Reading an antibody interface with ribosomal protein S6

The starting design is an antibody Fv: VH: QVQLVQSGAEVKKPGSSVKVSCKASGGTFSSSEISWVRQAPGQGLEYLGYILPPYGSTRYNQKFKGRVTITADKSTSTAYMELSSLRSEDTAVYYCARTDPDDDTNNYFDYWGQGTMVTVSS VL: DVVMTQSPLSLPVTLGQPASISCRSSQSLPKIFGVILLYWFQQRPGQSPRRLIYKVSNRDSGVPDRFSGSGSGTDFTLKISRVEAEDVGVYYCMQALGPDPTFGQGTKLEIK

Its target is ribosomal protein S6 from Agaricomycetes, possibly a single domain: MPLYQLLCITVHSPEYKHIKELVRQSAQHVMHAGGVVRSIDSWGTRMLPQRMRRHRQAYNYGDYWTLHFDTAPRTLRSLNGIMRQDPRVIRWSVLKLAERPEELATEGKKVMKGSNLTAEDLVDP

The two are predicted to dock like this:
Amino acid sequence: MPLYQLLCITVHSPEYKHIKELVRQSAQHVMHAGGVVRSIDSWGTRMLPQRMRRHRQAYNYGDYWTLHFDTAPRTLRSLNGIMRQDPRVIRWSVLKLAERPEELATEGKKVMKGSNLTAEDLVDP
Amino acid sequence: QVQLVQSGAEVKKPGSSVKVSCKASGGTFSSSEISWVRQAPGQGLEYLGYILPPYGSTRYNQKFKGRVTITADKSTSTAYMELSSLRSEDTAVYYCARTDPDDDTNNYFDYWGQGTMVTVSS
Amino acid sequence: DVVMTQSPLSLPVTLGQPASISCRSSQSLPKIFGVILLYWFQQRPGQSPRRLIYKVSNRDSGVPDRFSGSGSGTDFTLKISRVEAEDVGVYYCMQALGPDPTFGQGTKLEIK
């Protein structure tokens, strides 16, 4: 199973309700399909790279988070479908980090050093 | 015209704390991202963290975990960076910089403060 | 963290001649939502940094057209077509792909 990075920008809400729910749902989707979640990282509420529109709303900032995971192509397609349909998602992108065994070992170690956030950690500080 | 004006130079002893201010004028402080970057003498630039004042959202570079606190006061359009447990290697010029949300570019660090020299010596 | 490596670290140039500064990232900087988050800053002696180039190749307001940026993947370049005395200073690249922006070490441009 290839190693992927999902970067997602979520509509900000008080007490980080939307990002918490979306992270949990996305991580559960991967795990329930037999994939592995390696790490979750929150970048906080940040300015977007440019003003973006989603579902008749314009945004200048949102809640950034990443999910690093190993999954099958069919699960990645369904995860993309979830992101496309969810009104709380401003933007998302998926990057394949590794596929071959030696790449997976190397990239997996880098990812684990980067973060160990849970959905509850996304409200820090 | 956007300006970021920082507090004056400070001399501190090891183990103490320093709090540097950054006052914004001529722009939309309440919708701008304010970041802090430092530069040790003769060295390059090093990112410390940011604040987004409308939400009080912050994130700190893990290198400084537990020592950096960034806050903002929207009523005075001022951001603050506090660095605790100072060491001699924390001697540097500390800059604030902003990201402009009103420009189509929505880009990092379009304006910088003049810098605040913090000297840590025994 | 993404490590940014600049070369050269010192760049003496004759007035009126071109200059080229390289910046290499430890990992590929992909387009994120249509943009590559790679930036160039100039720091003149005794001054704060000033943004020159945003998103790889876009010049900031007031930046002369003799400055240009290019690149993709891991390799990025700042070029000055004709160096002028006012161009003396240190040039930094920066990436903003991850949660923490990181800077290159800087390239000191001098007139020889």
């Amino acid at each position: 199973m290839p190693l992927y990075q999902l970067l997602c920008i979520t509509v900000h809400s008080p007490e980080y309700k939307h990002i918490k729910e979306l992270v949990r749902q996305s991580a559960q989707h991967v795990m329930h399909a037999g994939g592995v979640v390696r790490s979750i990282d929150s970048w906080g509420t940040r300015m977007l790279p440019q003003r973006m529109r989603r579902h008749r709303q314009a945004y200048n900032y949102g809640d950034y988070w990443t999910l690093h995971f190993d999954t099958a192509p069919r699960t990645l397609r369904s995860l993309n479908g979830i992101m496309r349909q969810d009104p709380r998602v401003i933007r998302w992108s998926v990057l394949k980090l590794a596929e071959r065994p030696e790449e997976l070992a190397t990239e997996g170690k880098k990812v684990m050093k980067g973060s160990n956030l849970t959905a509850e950690d996304l409200v820090d500080p | 015209q956007v300006q970021l004006v920082q507090s004056g130079a400070e001399v501190k002893k090891p183990g103490s704390s320093v709090k540097v201010s950054c006052k914004a004028s001529g722009g939309t402080f309440s919708s701008s991202e304010i970041s802090w970057v430092r530069q040790a003498p003769g060295q390059g630039l090093e990112y410390l963290g940011y604040i987004l004042p409308p939400y009080g959202s912050t994130r700190y570079n893990q290198k400084f975990k537990g020592r950096v606190t960034i806050t903002a006061d929207k009523s005075t359009s001022t951001a603050y960076m506090e660095l605790s447990s100072l060491r001699s290697e924390d001697t540097a010029v500390y800059y604030c910089a902003r990201t402009d949300p009103d420009d189509d570019t929505n880009n990092y660090f379009d304006y910088w403060g003049q810098g605040t020299m913090v000297t840590v010596s025994s | 963290d993404v490590v940014m490596t600049q070369s050269p670290l010192s760049l003496p140039v004759t007035l009126g001649q071109p200059a080229s500064i390289s910046c290499r990232s430890s990992q590929s900087l992909p387009k994120i939502f249509g943009v590559i988050l790679l930036y160039w800053f100039q720091q003149r002696p005794g001054q704060s940094p000033r943004r020159l180039i945003y998103k790889v190749s876009n010049r900031d307001s007031g930046v002369p057209d003799r400055f240009s940026g290019s690149g993709s993947g891991t390799d990025f370049t700042l070029k000055i077509s004709r160096v002028e005395a006012e161009d003396v200073g240190v040039y930094y690249c920066m990436q903003a792909l991850g949660p923490d922006p990181t800077f290159g070490q800087g390239t000191k441009l001098e007139i020889k």

All structures and outcomes here are computed, and none has been checked by experiment. Numbering runs sequentially along each chain and follows no antibody scheme. Binder residues carry VH or VL, and unprefixed residues are the target's.

The Fv sits along the target strand from S42 to M47 and the loop that follows. In CDR-H2, VH Y50, VH S57 and VH R59 hydrogen-bond to the strand's backbone, while VH E33 in CDR-H1 pairs with R46. CDR-H3 covers M47 to Q50, VL P99 rests on W43, and VL F33 meets a patch including L7, I9 and M52.

1. The first swap is VH Y50→R. The tyrosine lies against R46 and hydrogen-bonds to the backbone of W43 and T45. Incorporating it is predicted to leave affinity about level with the start, which remains the best design so far. The arginine keeps the W43 bond but puts positive charge beside R46. The pose shifts and the salt bridges to R46 and D41 are lost, perhaps offset by new packing on M47, P49 and N60.

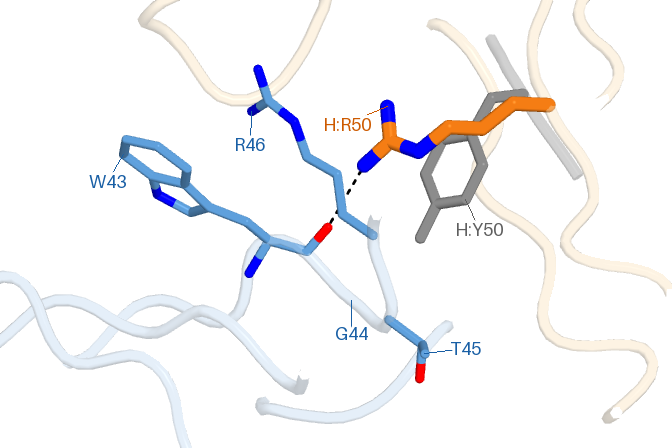
VH Y50→R beside W43, T45 and R46, with the old side chain gray, the new one orange and target residues blue. Throughout, dashed lines are the polar contacts of just the one model drawn; a bond that most other predictions lack is treated as absent in the text.

2. The next mutant is VH Y55→F/VH N106→G. The tyrosine touches H12, T45 and Y61, hydrogen-bonding to the last, and the asparagine lies along L48 to Q50. In silico, affinity improves over the start, and both swaps are carried forward. Phenylalanine keeps the packing without the hydrogen bond. Glycine makes no lasting contact, but neighbouring VH N107 now reaches P49. The hydroxyl seems dispensable and glycine may let the loop settle, though neither swap can be credited alone.

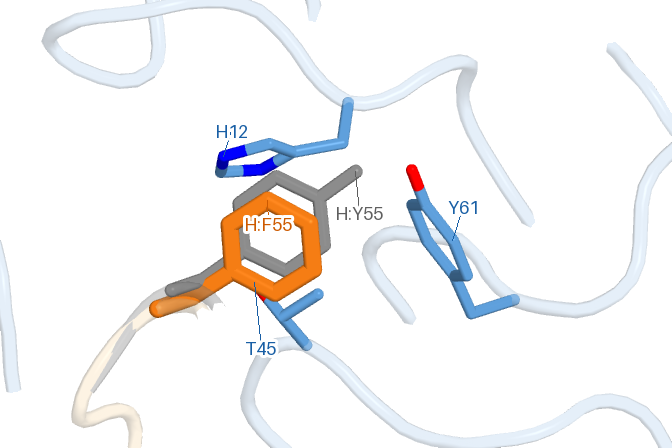
VH Y55→F among H12, T45 and Y61.

3. VH N107→T replaces the asparagine that now touches P49. When it is applied, predicted binding should persist about unchanged, so the asparagine stays. Threonine keeps the packing and adds a hydrogen bond to the P49 backbone. Such a bond may do little more than repay the cost of shedding water.

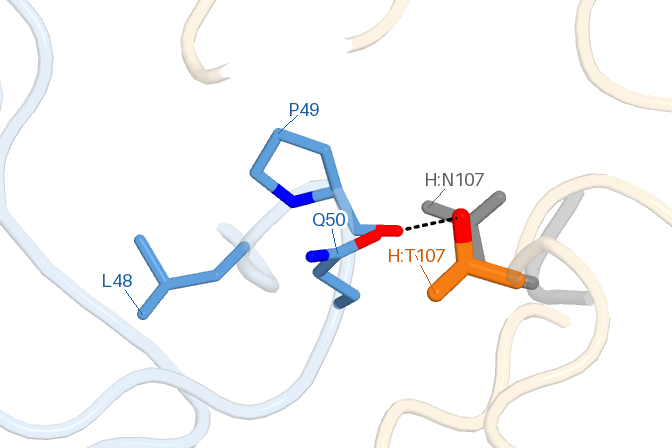
VH N107→T next to L48, P49 and Q50.

4. VH Y50→S/VH S57→D/VL I32→V changes two residues that bond to the strand backbone at W43 and T45, plus an isoleucine that grazes L7 and S93. The model suggests that affinity ends up lower than before, and the mutant is dropped. The new serine has no lasting contact, the aspartate bonds to H12 and Y16 instead of T45, and the valine only brushes P49. Losing the backbone bonds is a plausible cause, although the swaps are not separated.

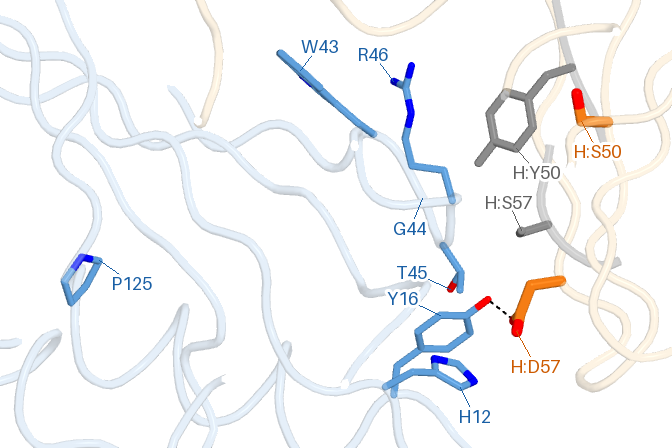
VH S57→D/VH Y50→S with H12, Y16 and the stretch from W43 to R46.

5. In VH T58→I/VH R59→Y/VH N107→F, the old threonine has no regular partner and the asparagine touches P49. The arginine pairs with D41, bonds to the S42 backbone and lies on W43. The prediction for this mutant is strongly affinity-reducing, and it is discarded. No reliable pose emerges, so there are no new contacts to read. Removing the arginine's interactions is one suspect.

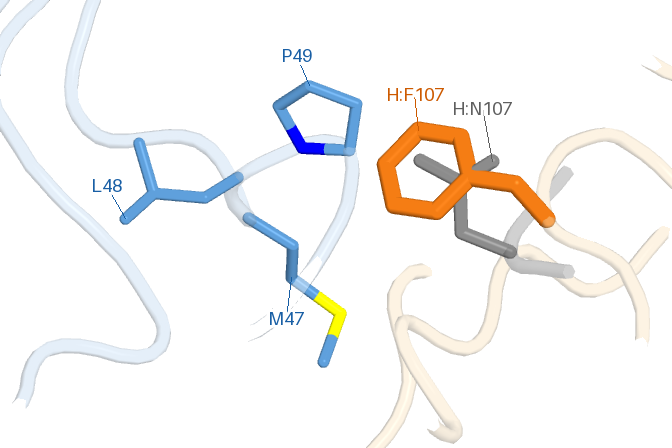
VH N107→F near M47, L48 and P49.

6. VH F55→Y/VH N107→S/VH F109→L alters the ring against H12, T45 and Y61, the asparagine on P49, and a phenylalanine without lasting target contact. Incorporating these swaps is expected to reduce affinity, so none is kept. The tyrosine regains its bond to Y61 but leaves T45, the serine lets go of P49, and the leucine stays off the target. VH S57 also loses its T45 backbone bond, so a looser hold on T45 may contribute.

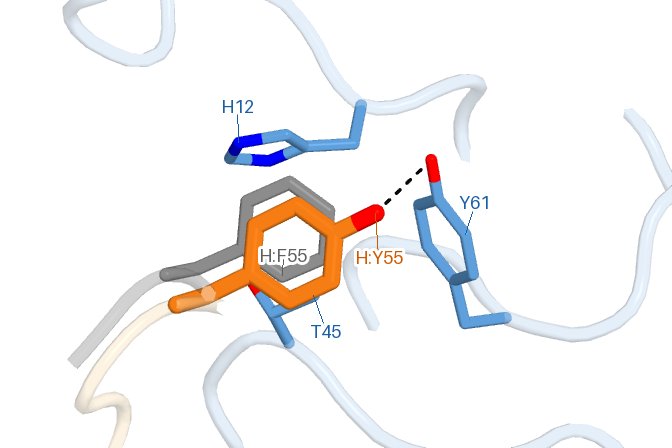
VH F55→Y with H12, T45 and Y61.

7. Next comes VH E33→T/VL V35→Y. The glutamate lies against R46 and M47, forming a salt bridge to the former and a bond to the latter's backbone. The valine skims P49 and Q50. In silico, affinity declines sharply relative to the best design so far, which stands. The tyrosine gains a hydrogen bond to Q50, but the threonine hardly reaches M47, and contacts with T45 are lost. Giving up the glutamate's hold probably outweighs the gain.

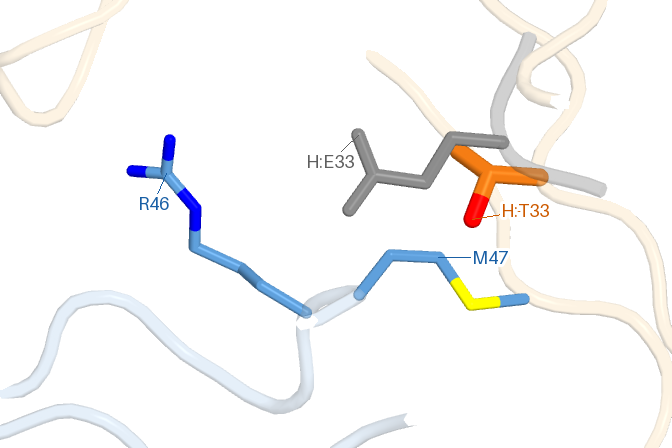
VH E33→T beside R46 and M47.

8. VH E33→D shortens that same partner of R46 and M47 by one methylene while keeping its charge. When it is applied, modelled binding should weaken, so the glutamate stays. Aspartate makes neither the salt bridge nor the backbone bond, and the backbone bonds from VH Y50 to W43 and VH S57 to T45 go too. Charge alone appears insufficient without the reach.

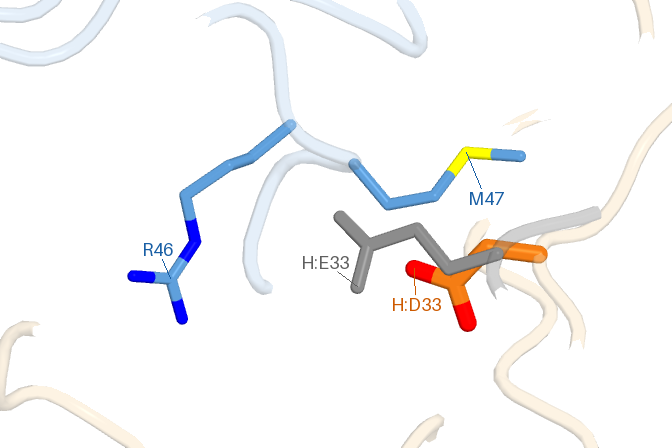
VH E33→D beside R46 and M47.

9. VH E33→D/VL P99→W combines that shortening with a swap of the proline that rests on W43 and makes a backbone hydrogen bond to R46. The model suggests that this leaves affinity far lower than that of the best design so far, and the pair is dropped. The complex cannot be placed with confidence. Since the aspartate alone costs less, the bulky tryptophan probably adds harm, perhaps by crowding W43.

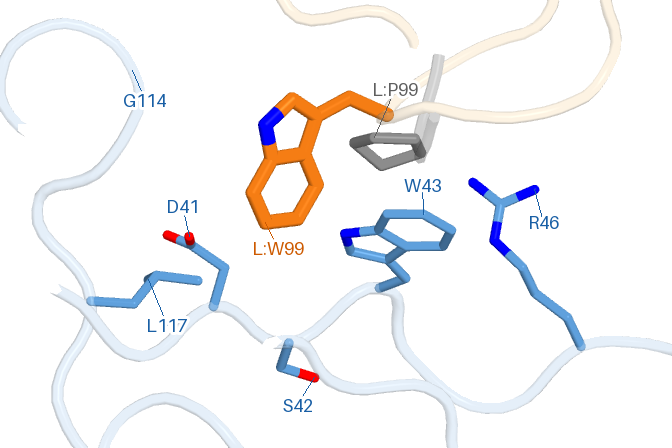
VL P99→W with D41, S42, W43 and R46.

10. VH P101→A replaces a CDR-H3 proline that touches M47. The swap is predicted to be affinity-enhancing, and it is carried forward. Alanine contacts M47, L48, Q50 and N60, and its backbone hydrogen-bonds to that of R51. Proline lacks an amide hydrogen and restricts the chain, so removing it probably frees the loop to pair with the target.

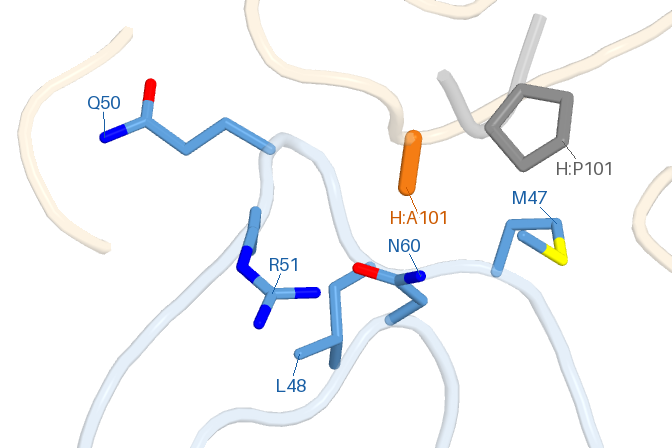
VH P101→A among M47, L48, Q50, R51 and N60.

11. VH N107→Y puts an aromatic ring where asparagine touches P49. Incorporating it is predicted to reduce affinity, and it is not kept. The tyrosine spreads over M47, L48 and P49 and bonds to the M47 backbone. These added contacts do not explain the decline.

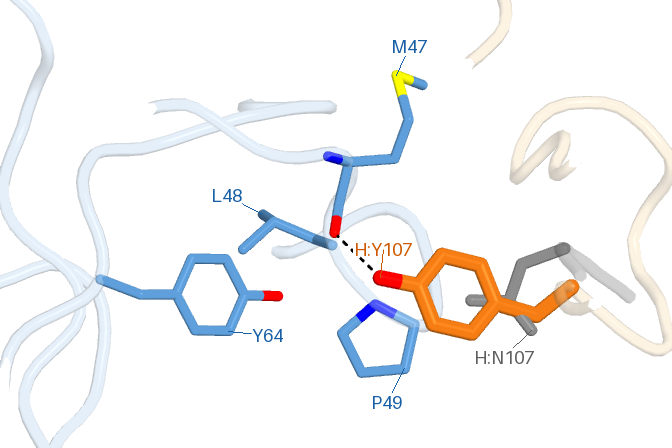
VH N107→Y with M47, L48, P49 and Y64.

12. VL Q27→N shortens a CDR-L1 residue with no persistent target contact. In silico, affinity is on par with the best design so far, which is retained. The asparagine finds no partner either, as suits a conservative change outside the interface.

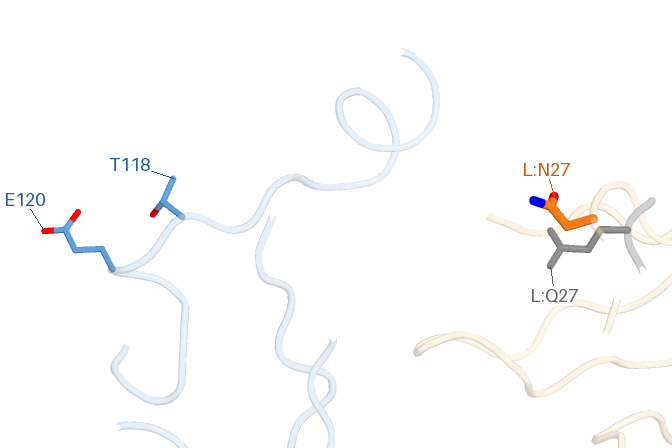
VL Q27→N, with T118 and E120 drawn.

13. VH P53→V/VH N107→Y changes a CDR-H2 proline that does not engage the target, along with the asparagine on P49. When both are applied, computed binding should weaken, and neither is kept. The valine gains no contact, the tyrosine sits as in mutant 11, and VH R59 loses its salt bridge to D41. The valine evidently fails to rescue the tyrosine.

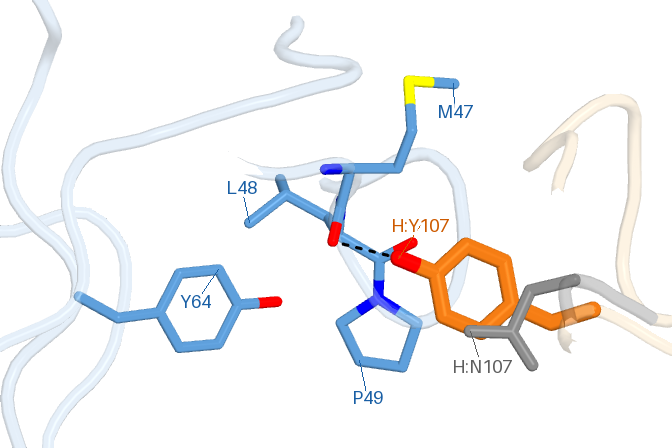
VH N107→Y near M47, L48, P49 and Y64.

14. VH F55→V/VH N107→Y/VH F109→L replaces the ring against H12, T45 and Y61, the asparagine on P49, and the CDR-H3 phenylalanine that lacks a target partner. The model suggests that affinity is higher than before, and all three are kept. Valine preserves the ring's contacts, and leucine stays off the target. The tyrosine covers M47 to P49, now without the backbone bond, while VL L97 gains W43 and R46. VH E33 loses its salt bridge, and VH R59 comes close to the like-charged R46. The smaller side chains may let the interface resettle around the tyrosine, but the gain belongs to the combination.

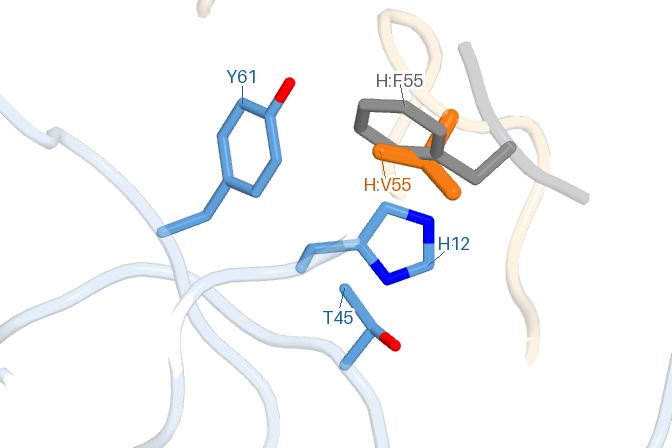
VH F55→V among H12, T45 and Y61.

Mutant 14 is the overall best, with a confidently modelled interface and predicted binding far better than the start. It carries VH Y55→V/VH P101→A/VH N106→G/VH N107→Y/VH F109→L.

Its sequence is: VH: QVQLVQSGAEVKKPGSSVKVSCKASGGTFSSSEISWVRQAPGQGLEYLGYILPPVGSTRYNQKFKGRVTITADKSTSTAYMELSSLRSEDTAVYYCARTDADDDTGYYLDYWGQGTMVTVSS VL: DVVMTQSPLSLPVTLGQPASISCRSSQSLPKIFGVILLYWFQQRPGQSPRRLIYKVSNRDSGVPDRFSGSGSGTDFTLKISRVEAEDVGVYYCMQALGPDPTFGQGTKLEIK

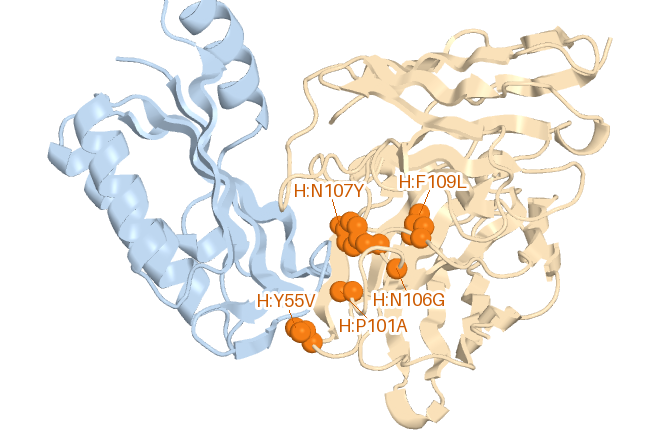
The whole final complex, with the target pale blue, the binder pale orange and side chains that differ from the start as orange spheres.

The predictions favor a binder that grips the target's backbone from S42 to R51. That means a full-length glutamate at VH 33, whose bond to M47 seems more important than its salt bridge, and hydrogen-bonding side chains such as VH Y50, VH S57 and VH R59. Alanine is preferred to proline at VH 101, where the backbone pairs with R51.

Around this grip, they favor nonpolar packing: VH V55 by H12 and Y61, VL L97 and VL P99 on W43, and VL F33, never varied, by I9 and M52. Tyrosine at VH 107 is favored only alongside VH V55 and VH L109. They argue against shortening VH E33 and, less certainly, against bulk at VL 99 or stripping the backbone bonds made by CDR-H2.